Interviewer: The target is an ASCH domain-containing protein from the Bacteroidota/Chlorobiota group.

Target sequence: MIITENTLLFADRLKESGFDINTEKPSTGKFGDSKAMSDYLIALILEGKKTATCGLLESWKKFEEPVPTVGDIEIVLDWNDEPAAAIQYTEVEIKPFNQISEDFAKDEGEGDGSFQYWREAHLKFFNRECKLMDREFSEDDEIVCLRFELVGKFVMEM

Starting minibinder: QHNPHYYTFKILYLMFVATETALEEAIALVKIVLAGNALTVKAVEFILEQAEKHIKENEGDPTAKRLLEEIRDLLQEYLRAKQ

Modelled complex:
Amino acid sequence: MIITENTLLFADRLKESGFDINTEKPSTGKFGDSKAMSDYLIALILEGKKTATCGLLESWKKFEEPVPTVGDIEIVLDWNDEPAAAIQYTEVEIKPFNQISEDFAKDEGEGDGSFQYWREAHLKFFNRECKLMDREFSEDDEIVCLRFELVGKFVMEM
Amino acid sequence: QHNPHYYTFKILYLMFVATETALEEAIALVKIVLAGNALTVKAVEFILEQAEKHIKENEGDPTAKRLLEEIRDLLQEYLRAKQ
Repeated sequence: MIITENTLLFADRLKESGFDINTEKPSTGKFGDSKAMSDYLIALILEGKKTATCGLLESWKKFEEPVPTVGDIEIVLDWNDEPAAAIQYTEVEIKPFNQISEDFAKDEGEGDGSFQYWREAHLKFFNRECKLMDREFSEDDEIVCLRFELVGKFVMEM
Repeated sequence: QHNPHYYTFKILYLMFVATETALEEAIALVKIVLAGNALTVKAVEFILEQAEKHIKENEGDPTAKRLLEEIRDLLQEYLRAKQ
């Protein structure tokens, strides 16, 4: 991830507030595949409407990226790679896509909140990711299911 | 849509689209992420593998082929420097 001076500043503030965070190389992440989607998902996080997210376990394995663990802090970057929010992971569960609960899908906070909307959106998303990885998606594929709490909002002081 | 592999999937998508505009965007993004060491070695290796595949698939499009070859060369150079 691209790390800006504002991200390092935010990490320092979080550490001063008592969070266990690496201020030299903070963990960061992005949401959405367009500016409009990024802004939408970040707003849901900042409003407390989005408290869960998920991703394909194979992506973590293939690119040798560590799966989050409970207590990990992640700085959420906006479309311009500037910090917007900090989240702390509260649950990590790996399970097949077809075993993801309706309560989890609702807590992702996307769309109309229905399980059908969530399911259709994620089938499209995972099929696309698998295609880009030169593989097929199966509903038996393992998904990293993450729950989190908002623990900070970045405010640029003027 | 949490995407901890955002840059990897963005580059892969742009190469899949393979228009001149998409590939120019991919080159710009590759330069930025390699300069910042924002990708794992495994991610760079996979993007390189896919670039080589797309070069073969686009032999009939000289512009796309040339731009994909630039992506390949950037990735190969980066991996050499990591030896």

Designer: Every structure and outcome here is a computed prediction, not a laboratory measurement.

Interviewer: Does the binder bind better with P4I and H5F?

Designer: Yes, it is predicted to. In the binder's N-terminal loop, Ile4 rests on target Trp60 as proline did, and Phe5 inherits histidine's contacts with target Ser59, Trp60, Phe63 and Glu65. Greasier side chains plausibly suit this aromatic patch, though neither edit can take sole credit. Both carry forward.

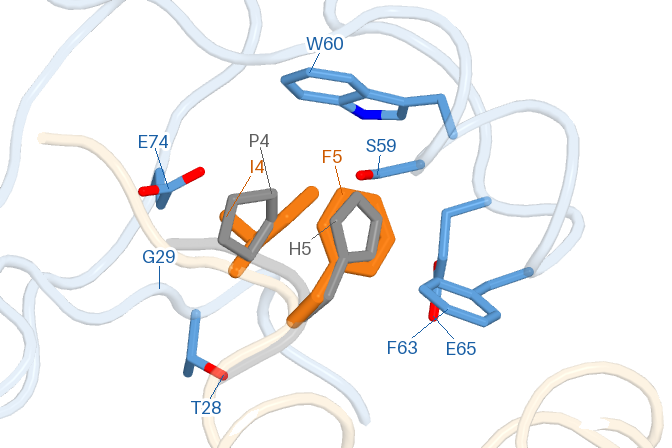
P4I and H5F near target Trp60 and Phe63, with old side chains gray, new ones orange and target residues blue. Here and below, any dashes link polar atoms that lie close in one sampled model; only those that persist from model to model count as bonds in the text.

Interviewer: Do F9Y and F46A leave binding intact?

Designer: Yes, predicted binding is essentially untouched. Tyr9, in binder helix 1, adds a hydrogen bond to target Ser59 but leaves Leu132. Ala46, in binder helix 3, keeps target Phe63 while losing Lys62 and Met133. A new salt bridge from binder Glu49 to target Lys62 may compensate. Neither edit is kept.

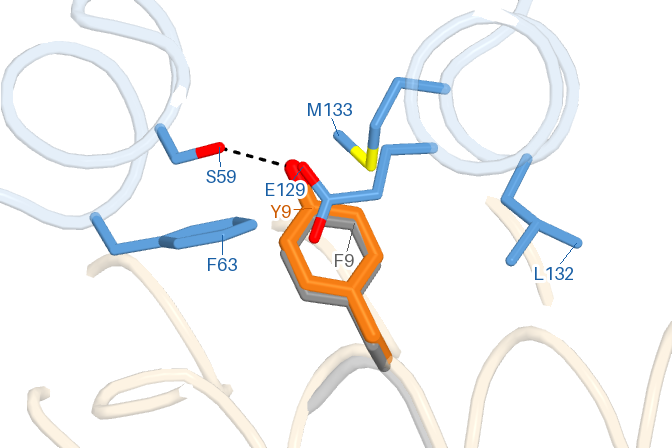
F9Y beside target Ser59, Phe63 and Leu132.

Interviewer: Do Q1Y, N3W, F46Y and Q50A raise affinity?

Designer: No, they reduce predicted affinity. Binder Tyr1 and Trp3 both lean on target Phe125, and binder Tyr46 adds a hydrogen bond to the backbone of target Met133. However, position 1 loses its backbone bond to target Gly32, and Ala50 gives up glutamine's faint contact. The contacts don't clearly explain the decline.

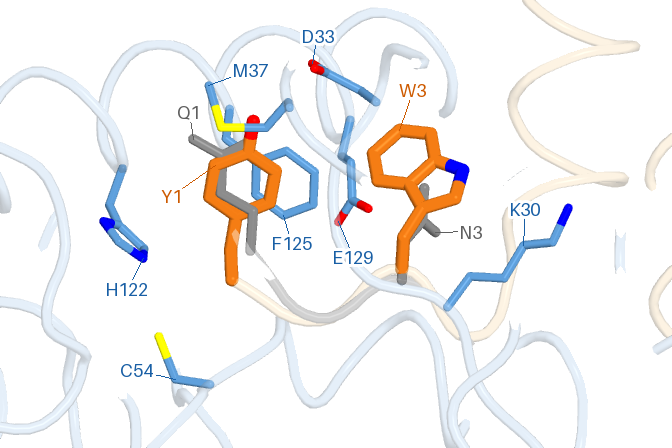
Q1Y and N3W near target Asp33, His122 and Phe125.

Interviewer: Any binding benefit from Q1D, Y6E and T40L?

Designer: None, they're a predicted liability. Binder Asp1 and Glu6 form salt bridges with target Lys50 and Lys30, respectively, but the first sits near target Glu108 and Glu110, and the second near Asp81. Repulsion may outweigh attraction. Position 6 also loses target Trp79, and binder Leu40 trades a hydrogen bond to target Phe63's backbone for packing.

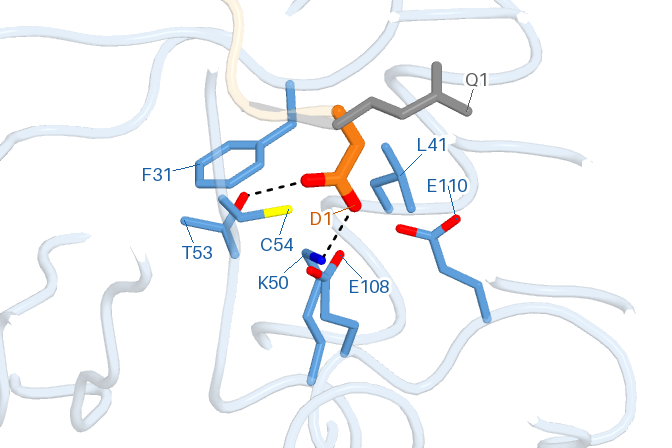
Q1D among target Lys50, Glu108 and Glu110.

Interviewer: How does the variant with N3G, E24R and T63E fare against the best design so far?

Designer: It fares better in the prediction, and all three edits stay. Binder Gly3 keeps the backbone bond to target Lys30, while positions 24 and 63, in binder helices 2 and 4, remain off the interface. Binder Ile4 now reaches target Glu65, and binder Tyr7 target Lys30, as the binder's tip loses contacts with target Phe31, Gly32 and Thr53. Glycine may let the loop resettle, but the charge changes could also matter.

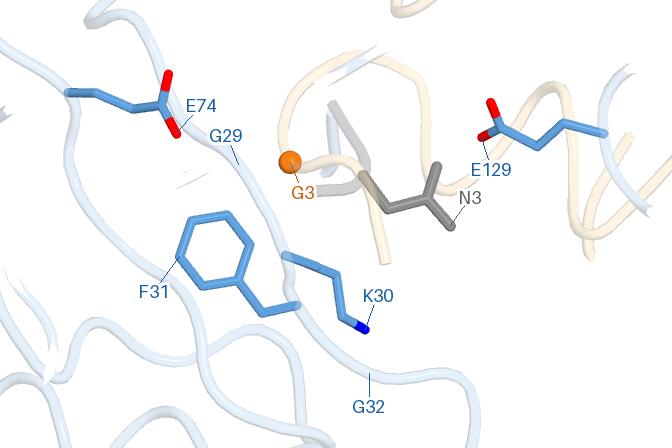
N3G beside target Lys30, Phe31 and Gly32.

Interviewer: Rate G3N, I4P and Y6F as positive, negative or null for affinity.

Designer: Negative, most likely, as modelled. Binder Asn3 adds a hydrogen bond to target Gly32's backbone, Pro4 touches target Trp60 instead of Glu65, and Phe6 preserves tyrosine's packing. Restoring asparagine and proline may restrict the loop unfavorably, despite the added bond.

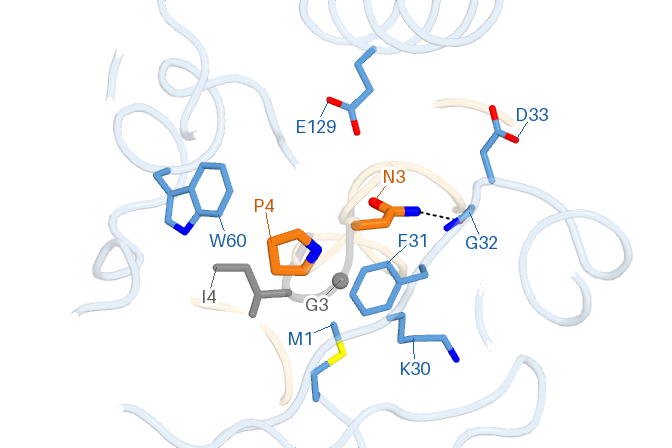
G3N and I4P near target Lys30, Gly32 and Trp60.

Interviewer: Is binding better with G3E, F9Q and F46E?

Designer: No, it is predicted to be far worse, with no reliable placement of the binder. Its Phe9 and Phe46 previously covered target Phe63 and Met133. Polar replacements probably suit that hydrophobic surface poorly, but there are no trustworthy new contacts to read.

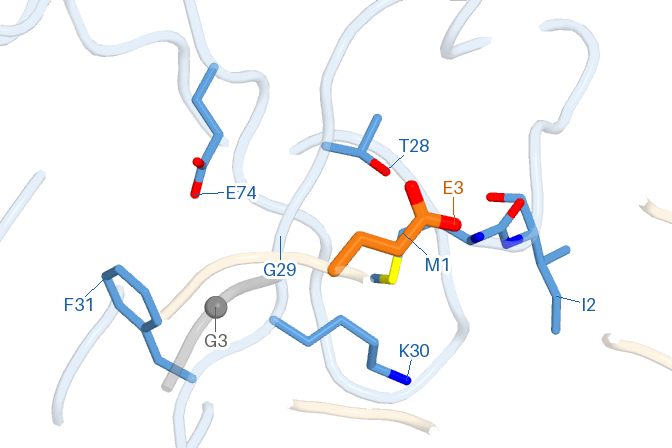
G3E near target Lys30 and Glu74, with the variant laid onto the earlier design's pose.

Interviewer: Do Q1S and Y6F leave binding intact?

Designer: Yes, computed binding is about the same. Binder Ser1 touches target Phe125 as glutamine did. Phe6, in binder helix 1, still lies against target Lys30 and Trp79, suggesting tyrosine's hydroxyl is dispensable. The best design so far stands.

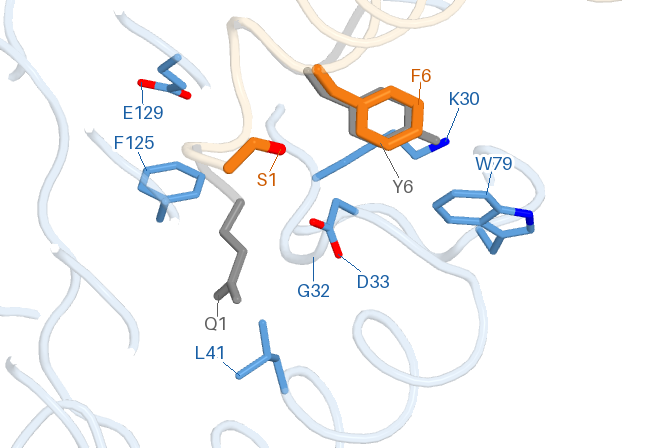
Q1S and Y6F with target Lys30, Trp79 and Phe125.

Interviewer: Are F9Y and K53Y a gain-of-affinity pair?

Designer: No, expected affinity falls. Binder Tyr9 again bonds to target Ser59 and leaves Leu132. In binder helix 3, Tyr53 loses lysine's salt bridge to target Asp134 and finds no lasting partner. Since F9Y was tolerated in an earlier combination, the missing bridge is the likelier cause.

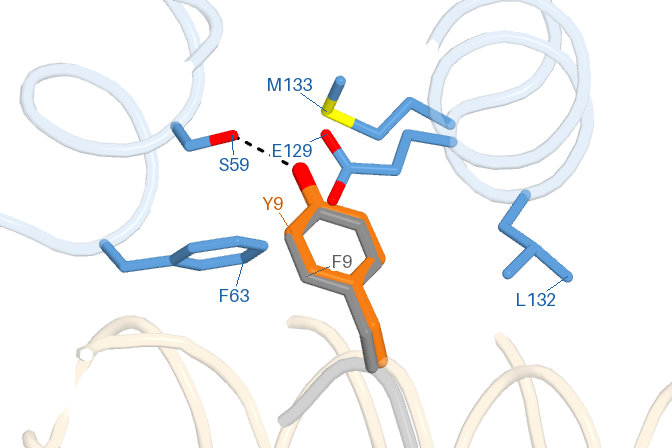
F9Y among target Ser59, Glu129, Leu132 and Met133.

Interviewer: Any benefit from A43L and F46V?

Designer: None, they're a large predicted liability. In binder helix 3, Leu43 touches target Phe63 as alanine did, while Val46 loses target Met133. Binder Phe9 also slips off target Leu132. Alanine at 46 was tolerated alongside F9Y, so losing the ring seems an incomplete explanation. These branched side chains may fit badly around target Phe63.

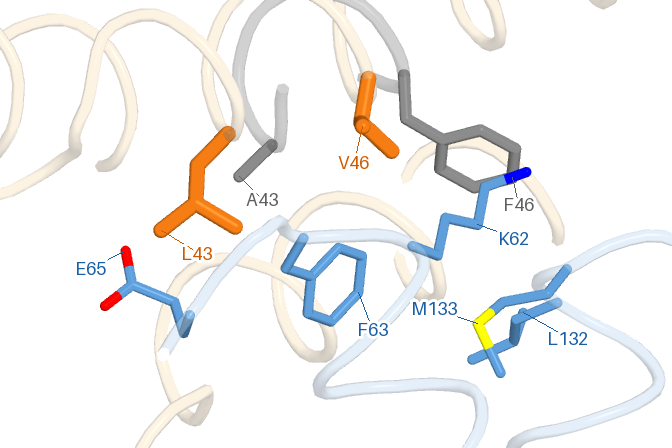
A43L and F46V near target Lys62, Phe63 and Met133.

Interviewer: How does the variant with Y7Q and K42I compare with the best design so far?

Designer: It is predicted to fare worse. Tyr7, in binder helix 1, touches target Met1, Ile2 and Lys30 and hydrogen-bonds to Asp81, whereas glutamine retains only Met1. Binder Ile42 still meets target Phe63 and Glu64, but offers that acid no positive charge. Either loss could contribute.

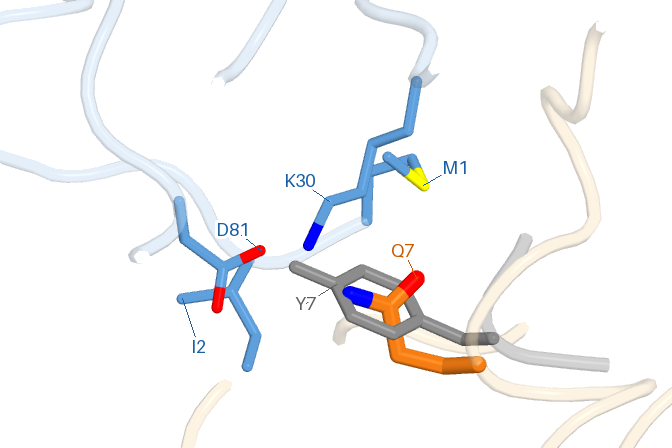
Y7Q beside target Met1, Ile2, Lys30 and Asp81.

Interviewer: Are G3E, Y6Q, Y7W and F9E positive, negative or null for affinity?

Designer: Strongly negative, by prediction. Binder Glu3 keeps its backbone bond, but Gln6 loses target Lys30 and Trp79, and binder Trp7 retains only target Ile2. Binder Glu9 gives up hydrophobic packing and brings a like charge near target Glu129. Disrupting helix 1's aromatic face probably explains much of this.

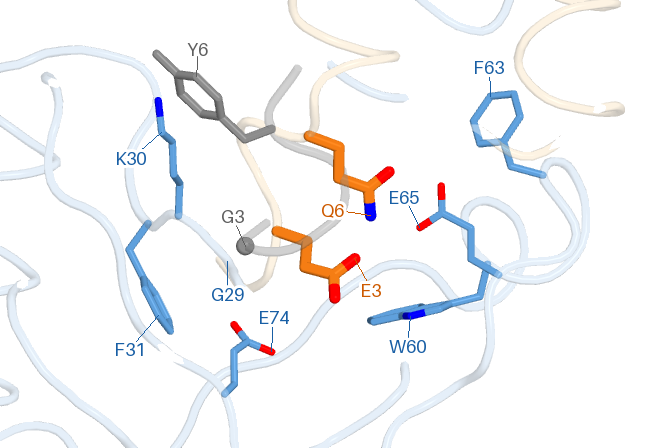
G3E and Y6Q with target Lys30, Trp60 and Glu74.

Interviewer: Does the binder bind better with Q1S, Y6F, A43M and H54Y?

Designer: Yes, predicted binding improves, and all four edits carry forward. Binder Met43 extends alanine's contact with target Phe63 to Glu65, and binder Tyr54 grazes target Leu132, where histidine had no steady contact. Binder Ser1 only brushes the target, and Phe6 keeps its packing. Elsewhere, binder Lys42 gains a salt bridge to target Glu64, and binder Gln50 a hydrogen bond to target Asp134, while binder Thr40 lets go. Q1S with Y6F was neutral, which points to A43M, H54Y or both.

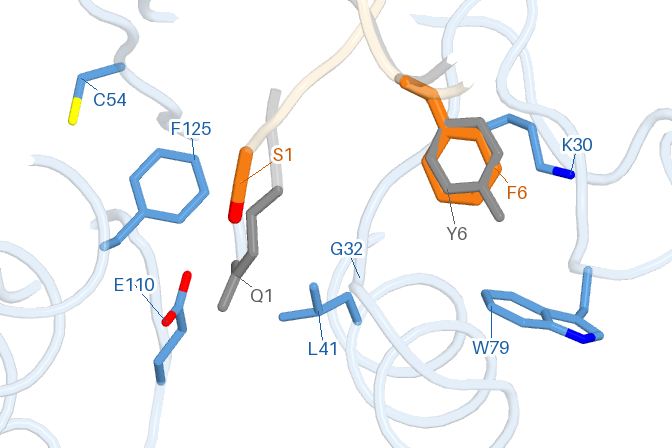
Q1S and Y6F near target Lys30, Gly32, Trp79 and Phe125.

Interviewer: Do A38L and M43F leave binding intact?

Designer: No, they severely impair modelled binding. Leu38, in a binder loop, still touches target Met1 and Ile2 but loses alanine's backbone bond to Met1. Binder Phe43 keeps methionine's partners, yet binder His2 loses target Glu129, and binder Phe5 loses target Glu65. Added bulk at either site may displace the binder.

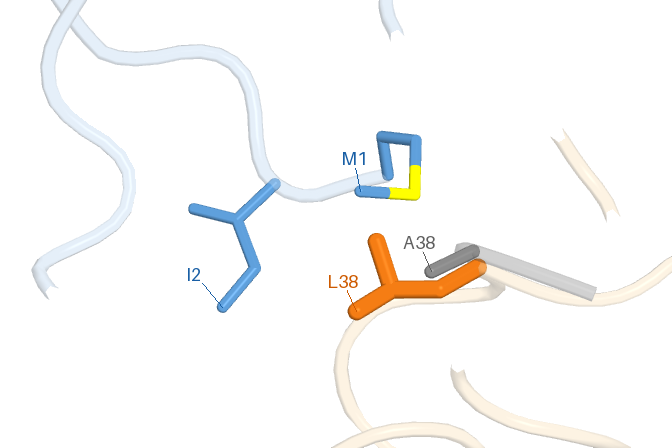
A38L beside target Met1 and Ile2.

Interviewer: Do F6E and K42H increase affinity?

Designer: No, they lower predicted affinity. Binder Glu6 keeps target Lys30 but loses Trp79, and binder His42 replaces the salt bridge to target Glu64 with a hydrogen bond. Both the missing ring and the weaker charge pairing are plausible costs.

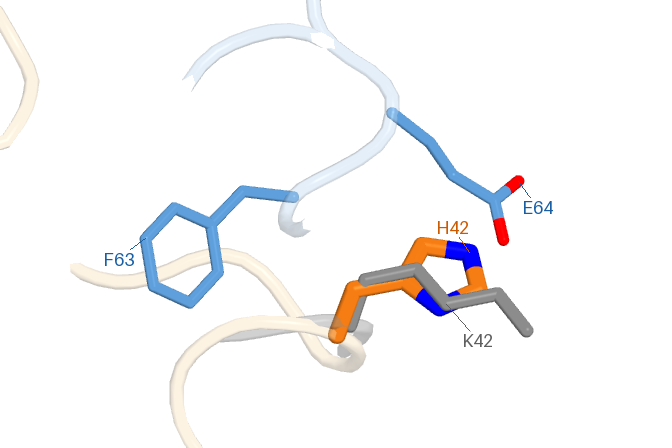
K42H beside target Phe63 and Glu64.

Interviewer: Which design is best overall?

Designer: The one carrying Q1S, N3G, P4I, H5F, Y6F, E24R, A43M, H54Y and T63E. It is predicted to be far better than the start, with a confidently modelled interface.

Final sequence: SHGIFFYTFKILYLMFVATETALREAIALVKIVLAGNALTVKMVEFILEQAEKYIKENEGDPEAKRLLEEIRDLLQEYLRAKQ

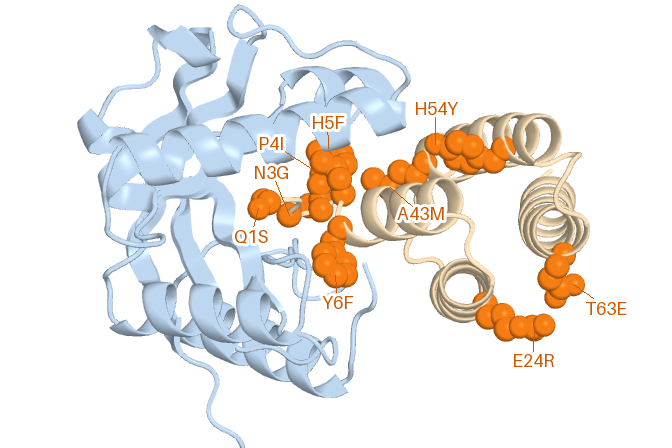
The final complex, with the target pale blue, the binder pale orange and side chains that differ from the start as orange spheres.

Interviewer: What does this target want from a binder?

Designer: The predictions favor hydrophobic cover over target Trp60, Phe63, Leu132 and Met133, supplied by binder Phe5, Phe9, Met43 and Phe46, although that last ring can be dispensable. They favor phenylalanine or tyrosine at binder position 6, against target Lys30 and Trp79, and tyrosine at 7, reaching target Asp81. The binder's loops do best with Gly3, Ile4 and a small Ala38, while its Lys42 and Lys53 pair with target Glu64 and Asp134.

They disfavor glutamate or glutamine in place of the binder's rings at 6, 7 and 9, acids beside target acids, leucine at 38, and leucine or phenylalanine at 43, where flexible methionine seems to fit. Because every variant combines edits, each single-position preference remains an inference.